Q: The target is large ribosomal subunit protein uL24 from a Chloroflexota bacterium, possibly a single domain of it: MSNKMKLNDNVWVIAGKDIGKKGQIISIDLNKNKALVSGVNIIKRHQAPRSQSDPGGIIEKEAFIHCSNLKVICPSCDSPTRVGFRLLNDGKRARYCKIQKCNEVID

The starting nanobody, numbered sequentially along its chain, is: QVQLVESGGGLVQAGGSLRLSCAASGRILSTSVMGWFRQAPGKEREFVAVVSWSNGYTDYAHSVKGRFTISRDNAKNTVYLQMNSLKPEDTAVYYCAVFNISIREPPQNYWGQGTQVTVSS

Computed backbone of the complex, before any changes:
């Protein structure tokens, strides 16, 4: 339960070949602590032909990037942040921005 | 377009301190972060510290937390990195950088030329 990132989070890349890029999480692999981030870690993949209208070839698509290379951008304060958890009154966990003067729920 | 000029690097003994400065020419957008990355020989460039330009909030790499302090002076378009308790492992070229992290704006990423920091044992 330590993965703090969720689908649709905006993230900023702090390491690796895509350092400095930003994007939105489009898929998460919780077991491997990796994510697909729109526009980040683009690779070329050979795709086999599927039909005459889809002849295949070399396509570009996102590949997984380790979540340790990413920081969440808080939607409330627009800062790169660490995500915390707190219990709401109904017992559900909510993510919050650990920046002290923000401290807002990240939904 | 932003140009970044680092200064303050040099040679220092382990346990010592240095203060880096980075002055920006041009406008830094409020949705930007400005900060420092470093690259040791044979290693990839790594995150060190960053400050959010609009609100001054900071974040640090785990390896430097408690020893390094980033600060900003918006009026001078400048960030500073106070590096205390320096270790030989901190030896690297330190790069200043600005990134626009707003998803609603085009990416505007700028890097400085770097300043060498060497920590002798």
């Amino acid at each position: 339960m330590s993965n703090k990132m969720k689908l649709n989070d905006n993230v900023w890349v702090i390491a690796g070949k895509d350092i400095g890029k930003k994007g939105q999480i489009i898929s998460i692999d919780l077991n491997k602590n990796k994510a697909l981030v729109s526009g980040v870690n683009i690779i070329k993949r050979h795709q086999a032909p599927r039909s005459q209208s889809d002849p295949g070839g070399i396509i570009e698509k996102e590949a997984f990037i380790h979540c340790s290379n990413l920081k969440v951008i808080c939607p409330s304060c627009d800062s790169p942040t660490r995500v915390g958890f707190r219990l709401l009154n109904d017992g559900k966990r909510a993510r919050y921005c650990k920046i002290q003067k923000c401290n807002e729920v990240i939904d | 377009q932003v140009q970044l000029v680092e200064s303050g690097g040099g040679l220092v003994q382990a346990g010592g301190s240095l203060r880096l400065s980075c002055a920006a020419s041009g406008r830094i957008l409020s949705t930007s972060v400005m900060g420092w990355f470093r690259q040791a020989p044979g290693k990839e460039r790594e995150f060190v510290a960053v400050v959010s330009w609009s609100n001054g909030y900071t974040d640090y790499a785990h390896s430097v937390k408690g020893r390094f302090t980033i600060s900003r002076d918006n009026a001078k378009n400048t960030v500073y990195l106070q590096m205390n308790s320096l270790k030989p492992e901190d030896t690297a070229v330190y790069y200043c950088a600005v990134f626009n992290i707003s998803i609603r704006e085009p990416p505007q990423n700028y890097w400085g030329q770097g300043t060498q920091v060497t920590v002798s044992s």

A: All structures and outcomes here come from computation, and none is measured.

Q: What do Y57F in CDR2 and P106A in CDR3 do together?

A: The pair comes out ahead in the prediction and becomes the reference. Without its hydroxyl, the ring at 57 still lies against target C77, I99 and K101 and also meets S79. Position 106 only grazes target K22, before and after. Neither replacement can be credited alone.

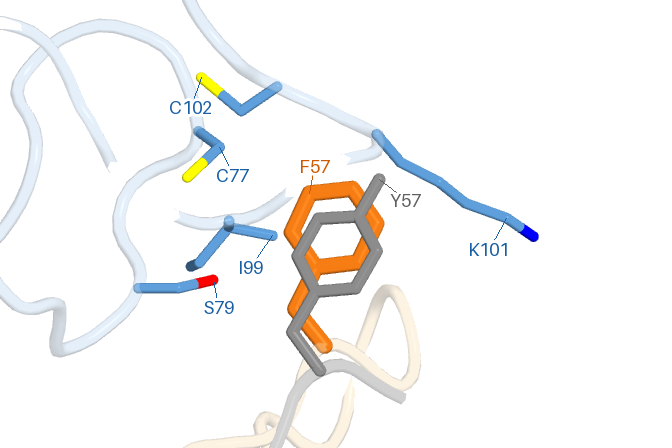
Y57F near target C77, S79, I99 and K101, with the old side chain gray, the new one orange and target residues blue. The close-ups each come from a single predicted structure, whose polar contacts are dashed; a bond that most other predictions lack is treated as absent in the text.

Q: How does D59R in CDR2 fare?

A: It ranks worse. Aspartate forms salt bridges with target K71 and R82, whereas arginine rests against target P80 and I99. Bringing a positive charge to this basic patch probably explains the decline.

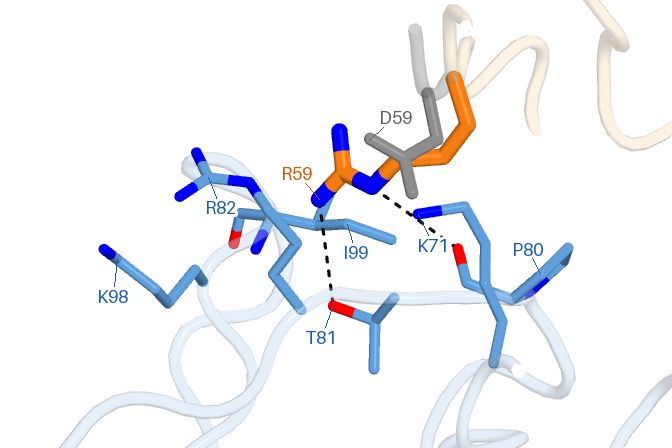
D59R with target K71, P80, R82 and I99.

Q: And V33D in CDR1?

A: It is predicted to be severely damaging. Valine sits against target W12 and P80, but with aspartate no reliable complex emerges. Burying a charge beside these nonpolar rings is probably costly.

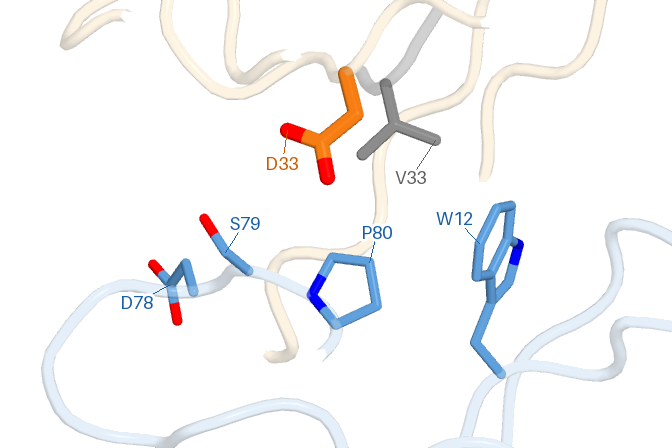
V33D with target W12 and P80.

Q: What about F99Y in CDR3?

A: Predicted binding is greatly reduced. Either ring touches target W12 and G20, but elsewhere binder F47 leaves W12 and binder N55 loses its hydrogen bond to the target C77 backbone. The hydroxyl may fit poorly, though the ring's own contacts do not explain so large a drop.

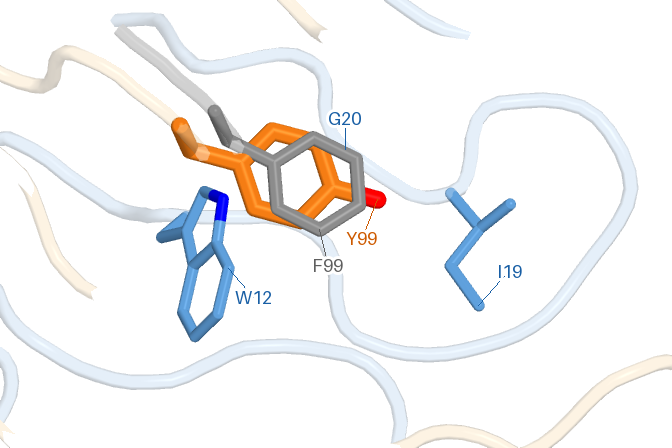
F99Y with target W12, I19 and G20.

Q: What follows from N55Y in CDR2?

A: The design comes out behind in the prediction. Asparagine hydrogen-bonds to target S79 and the C77 backbone. Tyrosine trades those bonds for contact with target C77, I99 and K101, and binder S52 also loses its bond to S79. Ring contact seems a poor substitute for this polar network.

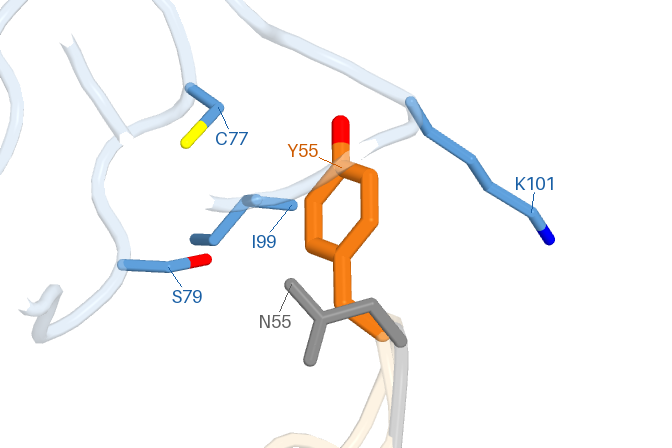
N55Y with target C77, S79, I99 and K101, the old binder overlaid on the new pose.

Q: Does E105Q in CDR3 matter?

A: Predicted binding is essentially unchanged, so the reference stays. Both residues hydrogen-bond to target K22 through their backbone, which suggests the charge is dispensable.

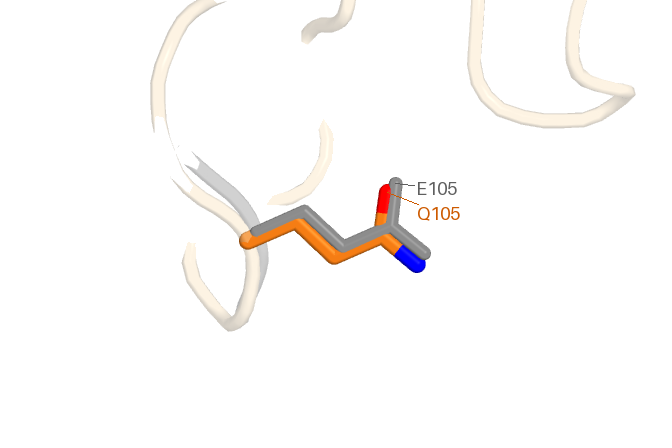
E105Q, with no target residue near enough to draw.

Q: What does V33A do?

A: The predicted effect is negative. Alanine loses valine's contact with target W12 and only brushes P80, probably leaving a nonpolar space underfilled.

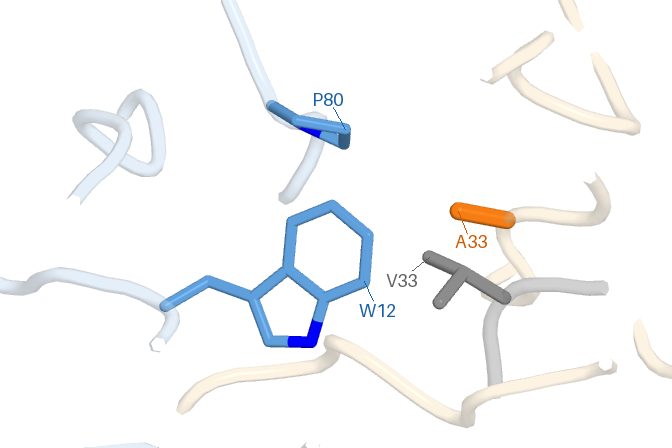
V33A with target W12 and P80.

Q: How about S52N in CDR2?

A: Predicted binding is improved, and this becomes the reference. Asparagine keeps serine's hydrogen bond to target S79 and adds one to the target D78 backbone. The longer reach of the amide apparently outweighs binder F57 losing touch with S79.

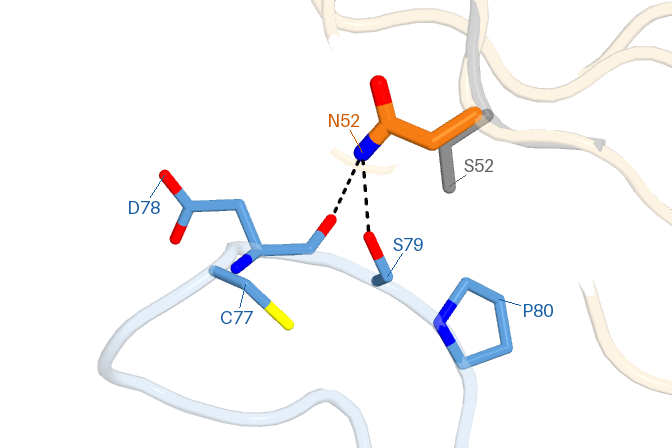
S52N with target D78 and S79.

Q: And P107N in CDR3?

A: It is predicted to be advantageous and is carried forward. Proline hardly reaches target K22, while asparagine lies against K21 and K22 and hydrogen-bonds to both the backbone and side chain of K22. Binder I103 gains contact with target K22 and G23, and the binder A106 backbone bonds to K22. Removing proline's constraint may help the loop settle along this strand.

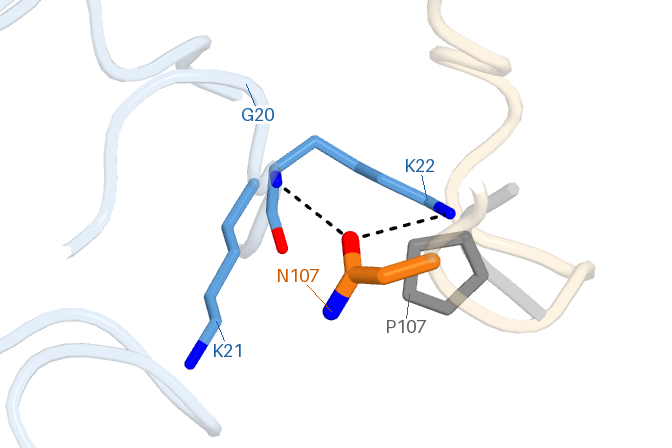
P107N with target G20, K21 and K22.

Q: What happens with S102N in CDR3?

A: It is predicted to be tolerated, without gain, and is not kept. Serine's backbone hydrogen bond to target K22 gives way to a glancing contact. Neighboring bonds to that lysine may be enough.

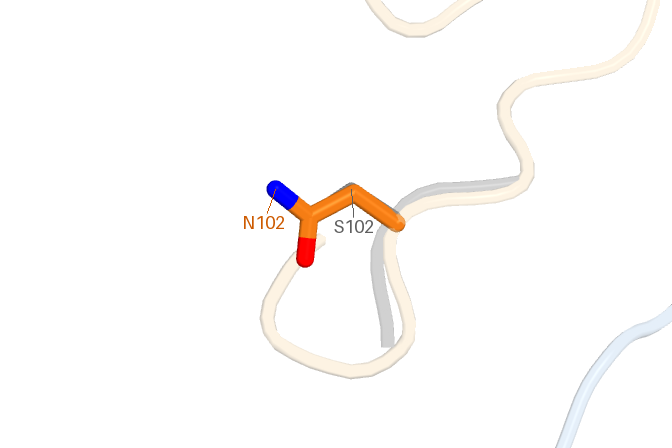
S102N, with no target residue near enough to draw.

Q: What if V50A in CDR2 comes with S102G?

A: Together they rank worse. Alanine keeps valine's contact with target W12 but loses P80, while glycine preserves the backbone bond to target K22. Binder I103 slips off K22 and G23, and binder N107 fits less closely against K22. A smaller side chain, a looser loop or both could be responsible.

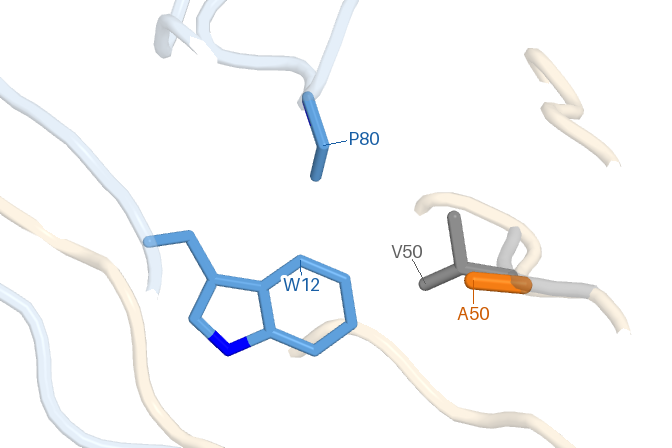
V50A with target W12 and P80.

Q: How does the step combining D59F with I101L in CDR3 turn out?

A: It comes out about level in the prediction, leaving the reference in place. Leucine meets target W12, I73 and P80, as isoleucine does. Phenylalanine gives up the salt bridges but lies against target K71, P80, T81 and R82, and binder Y60 and H62 gain hydrogen bonds to R82. These contacts may compensate, though the two replacements cannot be separated.

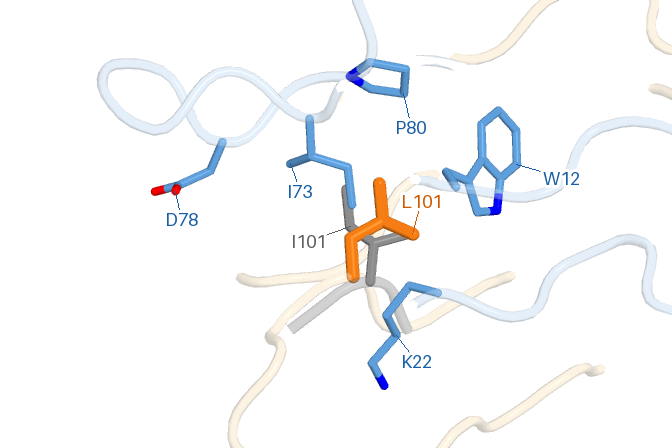
I101L with target W12, I73 and P80.

Q: What about A106K in CDR3?

A: The predicted effect is neutral, so alanine stays. The hydrogen bond to target K22 comes from the backbone and survives, apparently indifferent to the added charge.

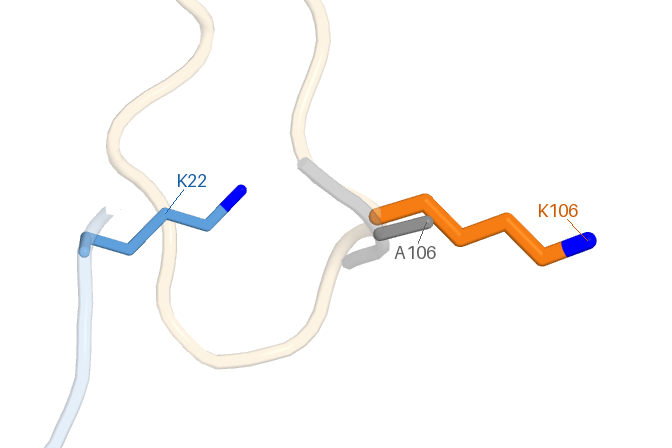
A106K with target K22.

Q: And V33Y?

A: It falls far behind in the prediction. Tyrosine keeps target P80 and hydrogen-bonds to S79, but loses W12. Binder F37, F47 and V50 lose contact with target I14, K71 and P80, respectively. Despite new bonds elsewhere, the ring seems too large for the space valine fills.

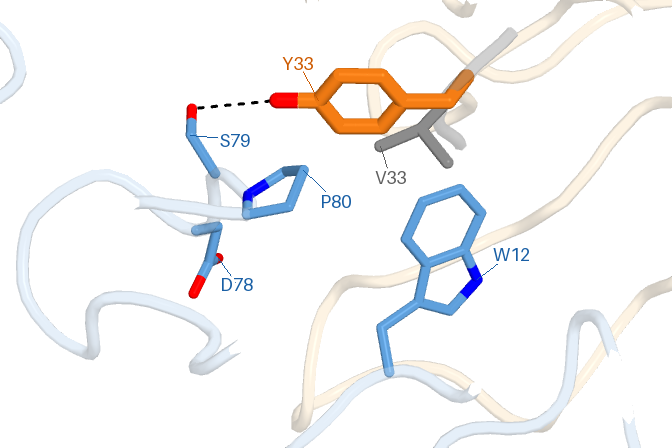
V33Y with target W12, S79 and P80.

Q: What does N55E do?

A: Predicted binding is reduced. Asparagine's bond to the target C77 backbone disappears, glutamate finds no lasting partner, and binder N52 loses its bond to the target D78 backbone. As with tyrosine, the likely cost is disrupting the bonds made by a short, neutral amide.

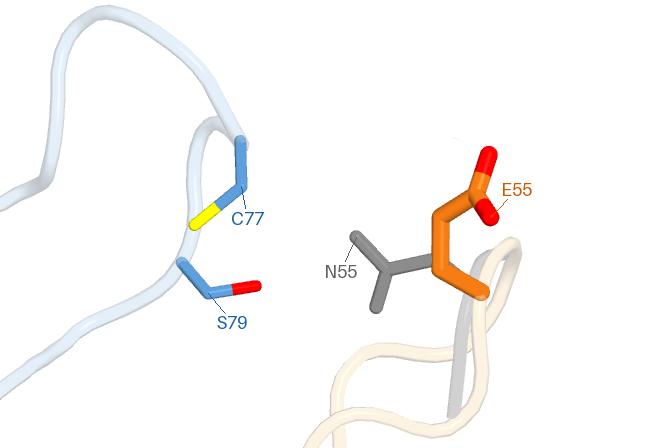
N55E with target C77 and S79.

Q: How does Q108D in CDR3 fare?

A: It ranks about the same and is not adopted. Neither residue holds a consistent contact with the target. Binder N109 gains a hydrogen bond to the target G20 backbone, without evident benefit.

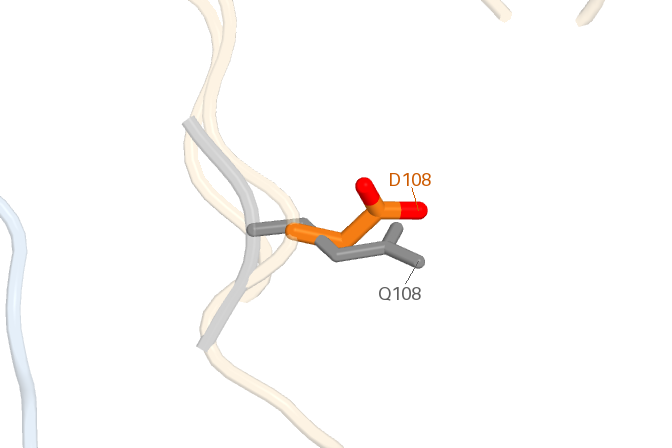
Q108D, with no target residue near enough to draw.

Q: And D59W?

A: The predicted effect is strongly negative. Both salt bridges go, and tryptophan touches only target K71. Binder F37, F47 and V50 also lose contact with target I14, K71 and P80. Unlike phenylalanine in the paired step, this larger ring gains no hold on target R82 and may push the surfaces out of register.

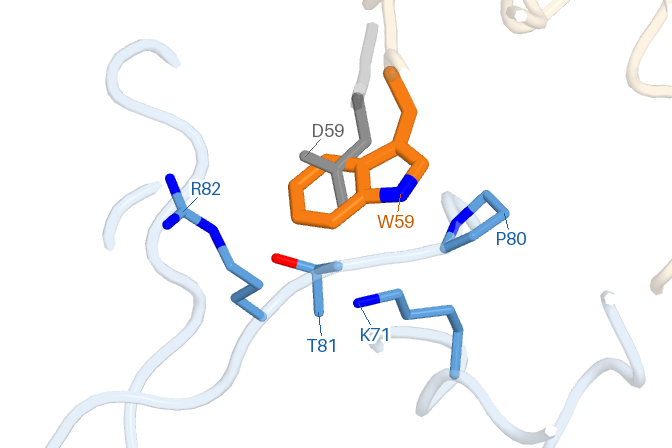
D59W with target K71, P80, T81 and R82.

Q: Which design is best overall?

A: The one carrying S52N, Y57F, P106A and P107N, which ranks far better than the start and has a confidently predicted interface: QVQLVESGGGLVQAGGSLRLSCAASGRILSTSVMGWFRQAPGKEREFVAVVNWSNGFTDYAHSVKGRFTISRDNAKNTVYLQMNSLKPEDTAVYYCAVFNISIREANQNYWGQGTQVTVSS

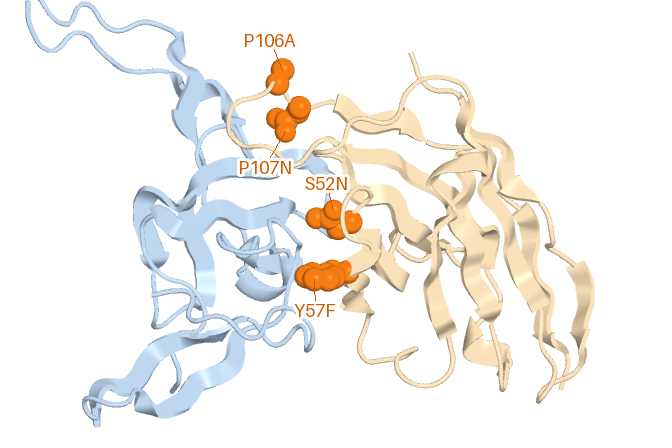
The final complex, with the target pale blue, the binder pale orange and side chains that differ from the start as orange spheres.

Q: What does this target want from a binder?

A: The predictions favor a close nonpolar fit around target W12, supplied by binder V33, F37, F47, V50, F99 and I101. Position 33 does best with valine, rather than a smaller, charged or aromatic residue, and 99 prefers phenylalanine to tyrosine. Framework F37, F47 and W111, never varied, cover target I14 and I19.

At the target loop from C77 to S79, the predictions favor asparagines at binder 52 and 55, with F57 alongside. Facing target K71 and R82, aspartate suits binder 59, and phenylalanine is tolerated when paired with I101L. Along target K21 and K22, they favor CDR3 backbone hydrogen bonds reinforced by N107, while 102, 105, 106 and 108 each accept another side chain.

The replacements to avoid are those that disturb the fit around target W12, put tyrosine or glutamate at binder 55, or bring arginine or tryptophan to binder 59.